# Reading a minibinder interface one edit at a time

The target was a bacterial ArsC family transcriptional regulator.

Target sequence: MKLYQYPKCSTCRNAVKFLRAHTVEFQSIDITLQPPTVDELRTMLAAYGGEIGRLFNRSGVRYRELKLKDSLPTMSEAEALALLASDGKLIKRPFLVGTTGPSLVGFKADEWQAVV

Starting minibinder: MTLEEFLKKILKQLVYSKGEEEEYNFDVEGKDVEVAFVGNKAYVDIDGVWFVIEPVKENEFTLIVEEDKGDYEEYYKIIEEFAKENNIKLIKV

The two are predicted to dock like this:
Amino acid sequence: MKLYQYPKCSTCRNAVKFLRAHTVEFQSIDITLQPPTVDELRTMLAAYGGEIGRLFNRSGVRYRELKLKDSLPTMSEAEALALLASDGKLIKRPFLVGTTGPSLVGFKADEWQAVV
Amino acid sequence: MTLEEFLKKILKQLVYSKGEEEEYNFDVEGKDVEVAFVGNKAYVDIDGVWFVIEPVKENEFTLIVEEDKGDYEEYYKIIEEFAKENNIKLIKV
Repeated sequence: MKLYQYPKCSTCRNAVKFLRAHTVEFQSIDITLQPPTVDELRTMLAAYGGEIGRLFNRSGVRYRELKLKDSLPTMSEAEALALLASDGKLIKRPFLVGTTGPSLVGFKADEWQAVV
Repeated sequence: MTLEEFLKKILKQLVYSKGEEEEYNFDVEGKDVEVAFVGNKAYVDIDGVWFVIEPVKENEFTLIVEEDKGDYEEYYKIIEEFAKENNIKLIKV
């Protein structure tokens, strides 16, 4: 499994602790240095029923600077995926790419039981 | 944790923080909460209700609101109560 995370995110640190406590092997990747690929983002989007807003870091400064609250509803899916792939600061984290289990964004211990 | 306890925790972090960056994203009482502490500010989104809390000087905070959904008044009440309890002047922008 790949875990795209951000070191300054306490929720990400909690997700790491959860996976390690259950002896789950994963590659940890700093999402701001290496964002998920477009294919990984597309897979995650499908896991969330095509709700592209679920993939965005809404509290992030970049989200506010780009006024995505107003512009995202009129943006095509392809444009939104390309935007996310271009700037890991925009991507909601932790971002878990599943291999045999589900792909998950945002840490919720009850949901993440499915990957352990 | 309750939403009230969470918001008070954020406000306490602003009082005692020295500008360290920190992010949270998780559920509180069924609400999708995201917070980023950047540059001595707290950027908060709760189910699409967005606001910024900034300490501008000792015992004075500004609250910048971009209201998208109707729950803002509940959050404002909690922030206002905390400010009163801690002798903080709250300036709504």

Every structure and effect described here came from computational prediction, and none was measured.

## The binder's first and third strands

Trial 1 made E23L in the starting design, which served as the reference, meaning the best design so far. On the binder's first strand, E23 lay against target Y6 and C9, formed a salt bridge with R93, and hydrogen-bonded through its backbone to K8 and S10. The edit was predicted to be harmful, and the binder could no longer be placed reliably on the target. Leucine offers a nonpolar surface but no charge, so losing the pairing with R93 was a likely cause.

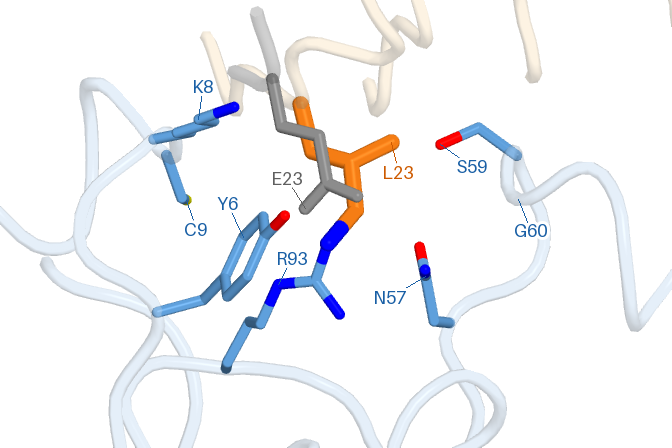
E23L near target Y6, K8, C9 and R93, with the old side chain in gray, the new one in orange and target residues in blue. These views use one predicted model apiece and draw its polar contacts as dashes; the discussion ignores those that don't recur across predictions.

Trial 2 changed the next binder residue with Y24F. The tyrosine had rested against target S10. This edit was predicted to be beneficial, and the variant became the reference. Phenylalanine, which keeps the ring without the hydroxyl, only grazed target S10 and T11, so the contacts did not explain the gain.

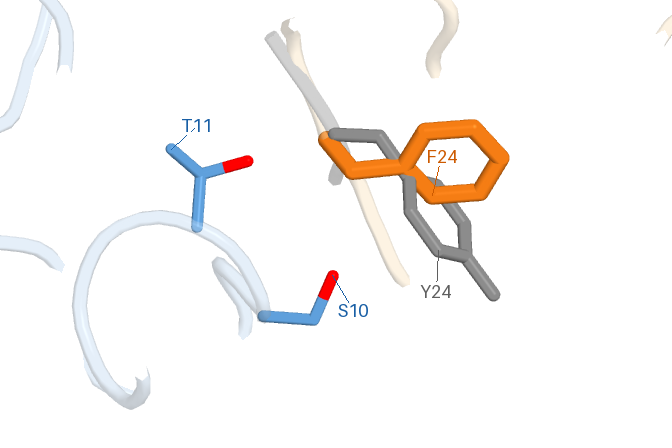
Y24F beside target S10 and T11.

In trial 3, D45S replaced a third-strand aspartate that leaned on target R58 and formed a salt bridge with it. The change was predicted to be strongly deleterious, leaving no dependable model of the complex. Serine is small and uncharged, and probably offered too little to hold the long arginine side chain.

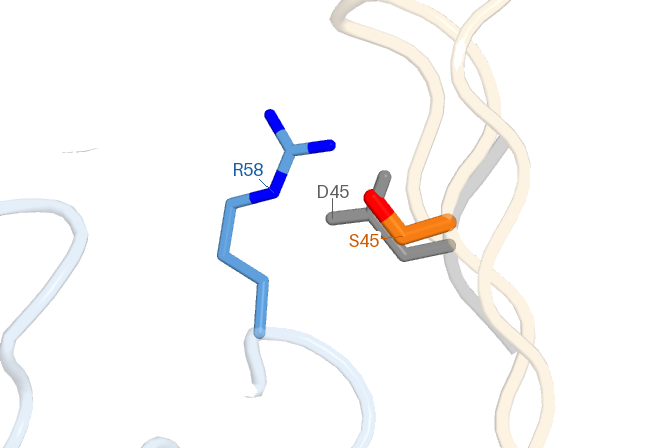
D45S beside target R58.

Trial 4, E23Y, put an aromatic ring in place of the glutamate that sat against target Y6 and C9 and paired with R93. It was predicted to be very harmful. The binder's position became uncertain, so no new contacts could be read. Tyrosine can form hydrogen bonds, but it lacks the negative charge and may have been too bulky where the two backbones met.

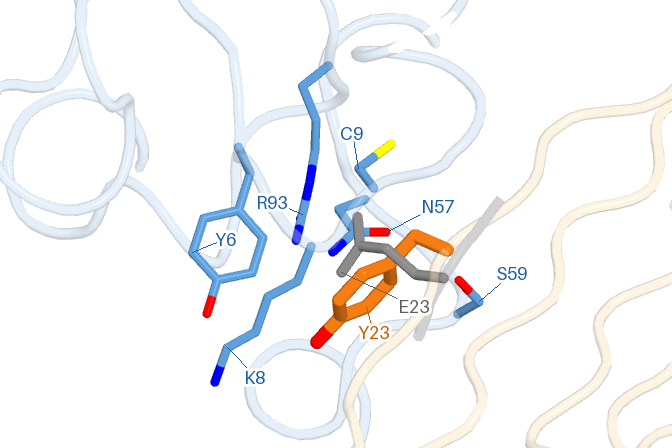
E23Y with target Y6, K8, C9 and R93.

On the third strand, binder Y43 lay against target V61 and R64 until trial 5 introduced Y43L. This was predicted to be deleterious, and no trustworthy bound arrangement emerged. A broad, flat ring can cover both a valine and the nonpolar stem of an arginine, a span that the shorter, branched leucine perhaps could not match.

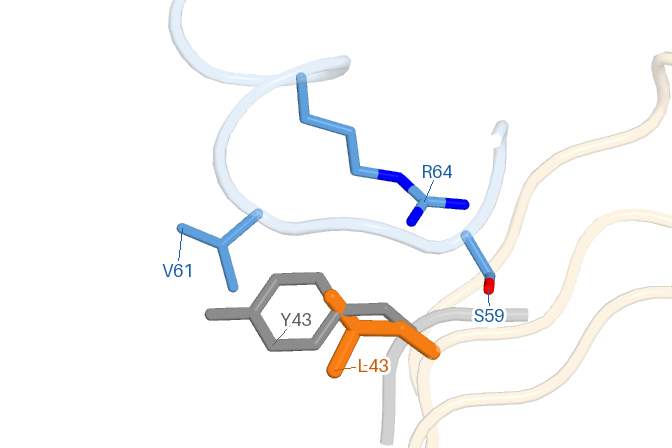
Y43L with target S59, V61 and R64.

## The binder's second strand and position 23

Trial 6 made D32N on the second strand, where the aspartate formed salt bridges with target R58 and K92. The swap was predicted to be harmful. Asparagine kept only a hydrogen bond to R58, and among other shifts, binder N25 lost its hydrogen bond to the backbone of target R93. Because asparagine is nearly the same shape as aspartate, the result pointed to charge as the useful property here.

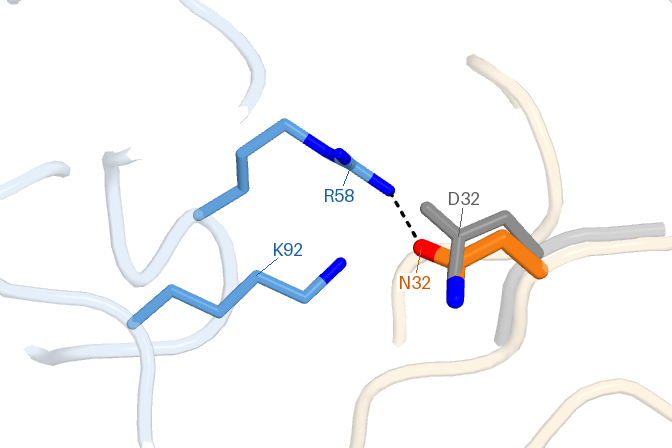
D32N beside target R58 and K92.

Trial 7 applied E23L again, now in the reference carrying Y24F. The glutamate still touched target Y6 and C9 and paired with R93. This time leucine was predicted to be strongly deleterious, and again the complex was poorly defined. The penalty in both backgrounds suggested that nonpolar contact could not stand in for the carboxylate.

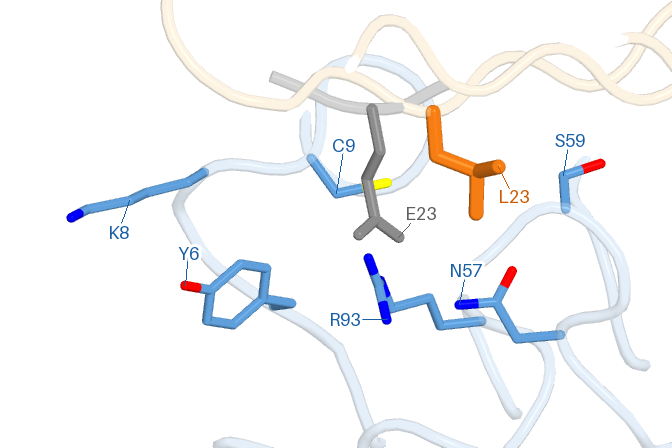
E23L with target Y6, K8, C9 and R93.

With D32W, trial 8 put the largest side chain where the binder's aspartate had paired with target R58 and K92. Tryptophan was predicted to be very harmful, and the binder found no convincing placement. Like asparagine it removed the charge, and its added bulk plausibly accounted for the heavier penalty.

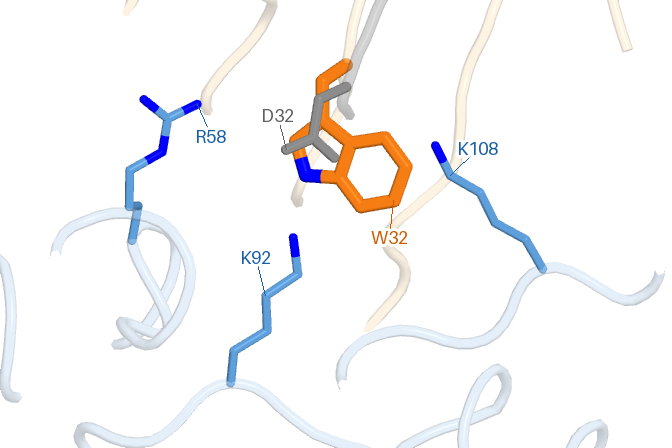
D32W with target R58, K92 and K108.

Farther along the second strand, trial 9 made A36T at an alanine that rested on target S59. The edit was predicted to be helpful and was carried forward. Threonine preserved that contact and added hydrogen bonds to the side chain and backbone of S59, while binder E21 gained contacts with target Y6 and K8. A hydroxyl likely suited this polar target loop better than a methyl group alone.

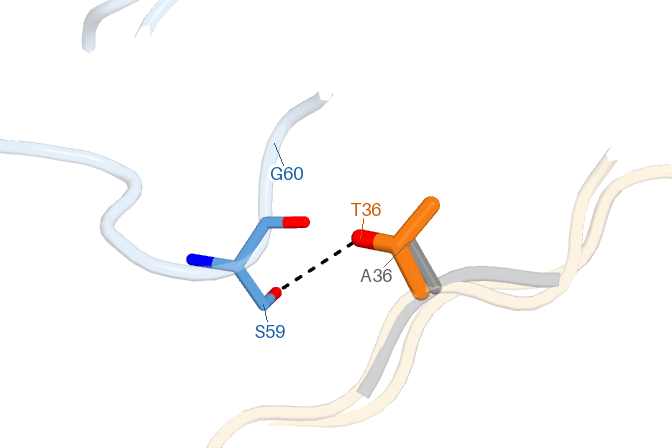
A36T beside target S59 and G60.

Trial 10 tested E23I at the glutamate that met target Y6, C9 and R93 and paired its backbone with K8 and S10. Isoleucine was predicted to be severely deleterious, with no reliable docking. Leucine, tyrosine and isoleucine differ in shape but all lack a negative charge, which strengthened the inference that the salt bridge to R93 mattered.

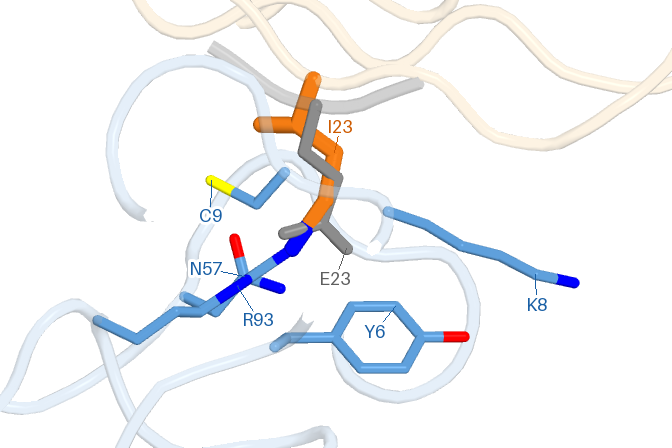
E23I with target Y6, K8, C9 and R93.

## Binder positions 22 and 34

In trial 11, E22A trimmed a first-strand glutamate that hydrogen-bonded to the side chain and backbone of target S10 and formed a salt bridge with R13. It was predicted to be harmful. Alanine made none of those interactions and merely brushed target K8, while binder N25 and D27 also lost contacts. The carboxylate may therefore have helped to seat a longer stretch of the strand.

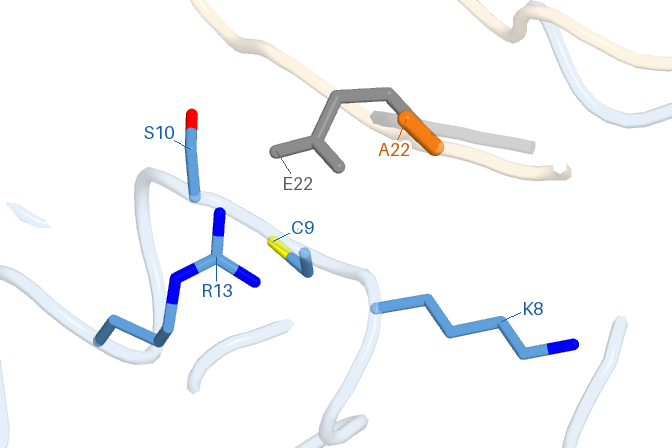
E22A with target K8, C9, S10 and R13.

Trial 12 made E34W on the second strand. Binder E34 formed salt bridges with target R58 and K92 and hydrogen-bonded to the backbone of R58 and S59. The replacement was predicted to be strongly deleterious. Tryptophan lay against target N57, S59 and K92 without any of those polar interactions, and binder N25 lost contacts too. Surface contact was apparently a poor substitute for a carboxylate among positive charges.

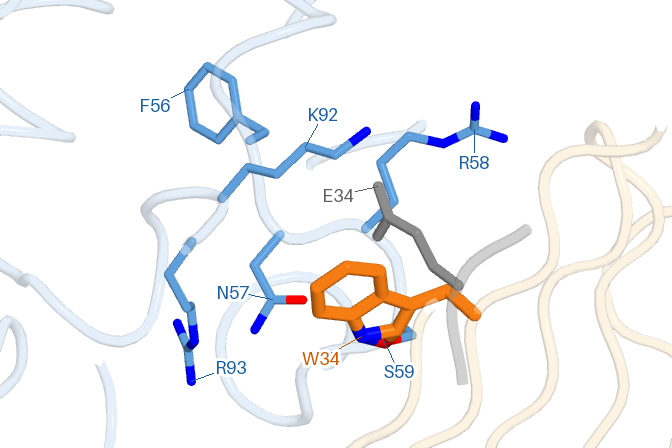
E34W with target N57, R58, S59 and K92.

Trial 13, E22D, shortened the binder side chain that engaged target S10 and R13 by one methylene group. Predicted to be beneficial, it entered the reference. Aspartate retained the same hydrogen bonds and salt bridge, so the contacts alone did not explain the improvement. One possibility is that a shorter acid gave up less flexibility in reaching the same partners.

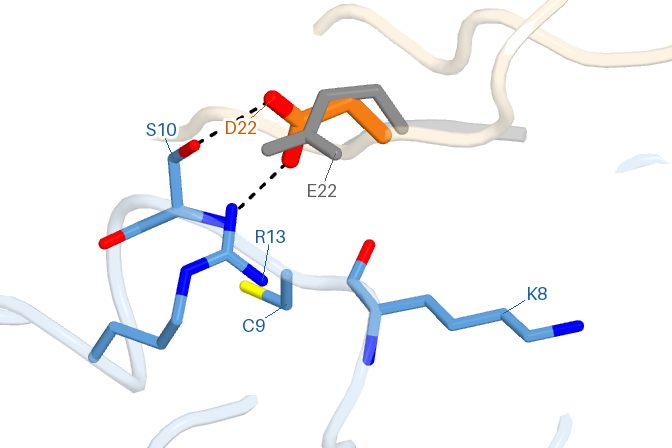
E22D with target K8, C9, S10 and R13.

## Facing target T11 and R58

Trial 14 introduced F26E at a first-strand phenylalanine that had no consistent contact with the target. The edit was predicted to be neutral, and the reference kept F26. Glutamate touched and hydrogen-bonded to target T11, and binder N25 gained a backbone pairing with target F107. However, N25 no longer lay against T11, and binder E21 and W50 lost interactions with target Y6 and R64, respectively. Gains and losses may have cancelled.

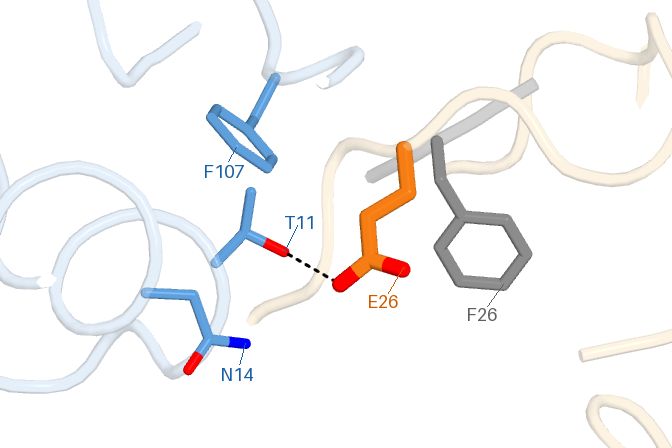
F26E with target T11, N14 and F107.

In trial 15, D45Y replaced the third-strand aspartate that rested on target R58 and paired with its charge. Tyrosine was predicted to be helpful, and this variant became the reference. It hydrogen-bonded to R58 and lay against both R58 and target S59. Read alongside D45S, this suggested that the position needed a side chain able to engage the arginine, either through charge or through a ring with a far-reaching hydroxyl. Serine supplied neither.

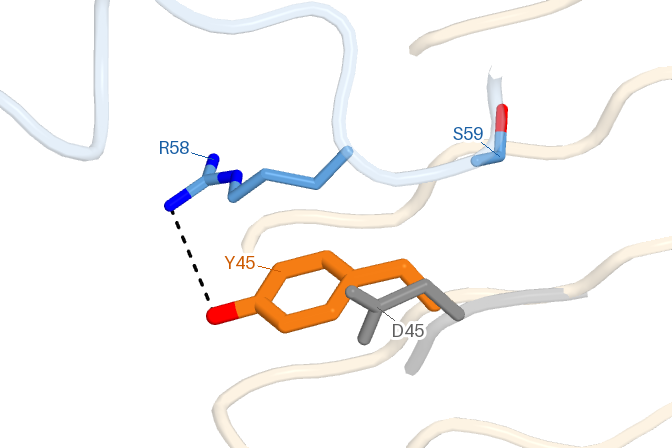
D45Y beside target R58 and S59.

Trial 16, E34R, reversed the charge of the binder residue that bridged target R58 and K92 and bonded to the backbone of R58 and S59. It was predicted to be very harmful. Arginine found a hydrogen bond to the backbone of target F56, but brought its positive charge close to R58 and K92. Repulsion probably compounded the loss of the salt bridges, a loss it shared with E34W.

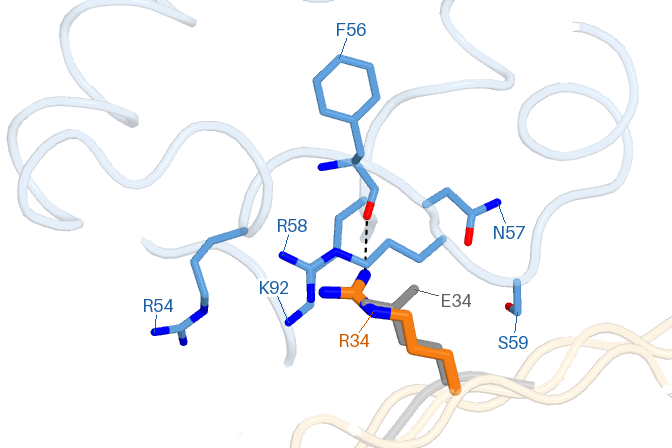
E34R with target F56, R58, S59 and K92.

Trial 17 made F26E in the reference that now carried D45Y, where binder F26 lightly touched target T11. Here the edit was predicted to be beneficial, and it was kept. Glutamate again lay against T11 and hydrogen-bonded to it, and binder N25 again paired with the backbone of target F107. In addition, the backbone of binder V35 bonded to target S59. Some contacts were lost, as in trial 14, but the balance may have differed with Y45 present. The contacts at position 26 itself did not explain the different outcomes.

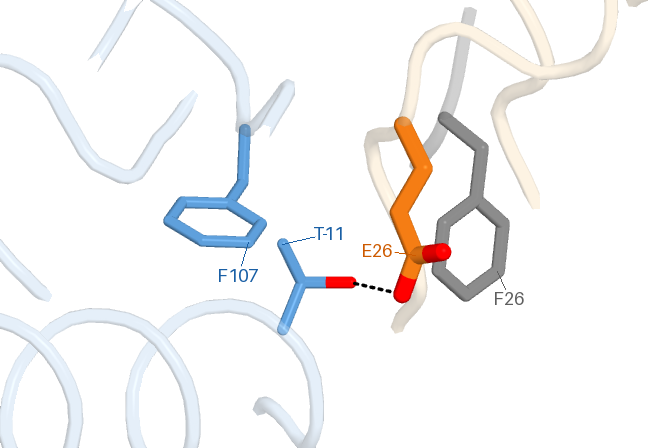
F26E beside target T11 and F107.

## The assembled interface

The best design overall carried E22D/Y24F/F26E/A36T/D45Y. Together these edits were predicted to be strongly beneficial relative to the start, and the interface was modelled with confidence.

Final minibinder: MTLEEFLKKILKQLVYSKGEEDEFNEDVEGKDVEVTFVGNKAYVYIDGVWFVIEPVKENEFTLIVEEDKGDYEEYYKIIEEFAKENNIKLIKV

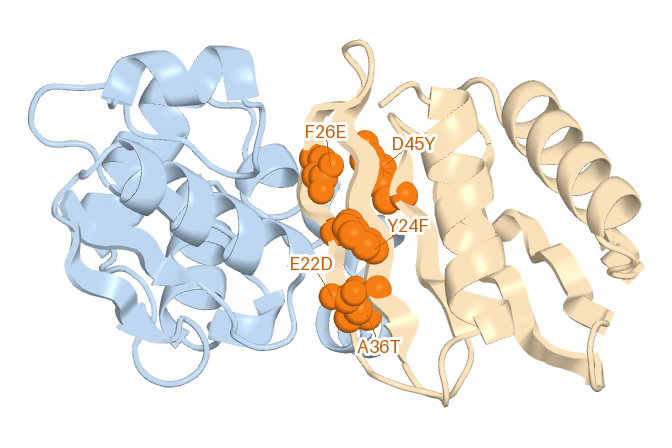
The whole final complex, with the target in pale blue, the binder in pale orange and the side chains that differ from the start as orange spheres.

## What this target wants from a binder

Above all, the predictions favored acidic side chains facing the target's arginines and lysines. Binder E23 paired with target R93, while binder D32 and E34 shared target R58 and K92, and every replacement tried at these positions was predicted to be harmful. Binder position 22 also favored an acid for target S10 and R13, with aspartate ahead of glutamate. Backbone hydrogen bonds to target K8, S10 and F107 further tied down the first strand in the final model.

Around those anchors, the predictions favored polar partners for the target's hydroxyl groups: threonine at binder position 36 for S59 and, with binder Y45 present, glutamate at 26 for T11. Aromatic rings suited the third strand, with binder Y43 against target R64 and binder Y45 against target R58. Phenylalanine was preferred to tyrosine at binder position 24, for no evident reason.

The changes to avoid were uncharged or bulky replacements at binder positions 23, 32 and 34, a positive charge at 34, small uncharged side chains at 22 and 45, and leucine in place of the ring at 43. Giving up a salt bridge was favored only at position 45, where tyrosine still lay against the target's arginine and hydrogen-bonded to it.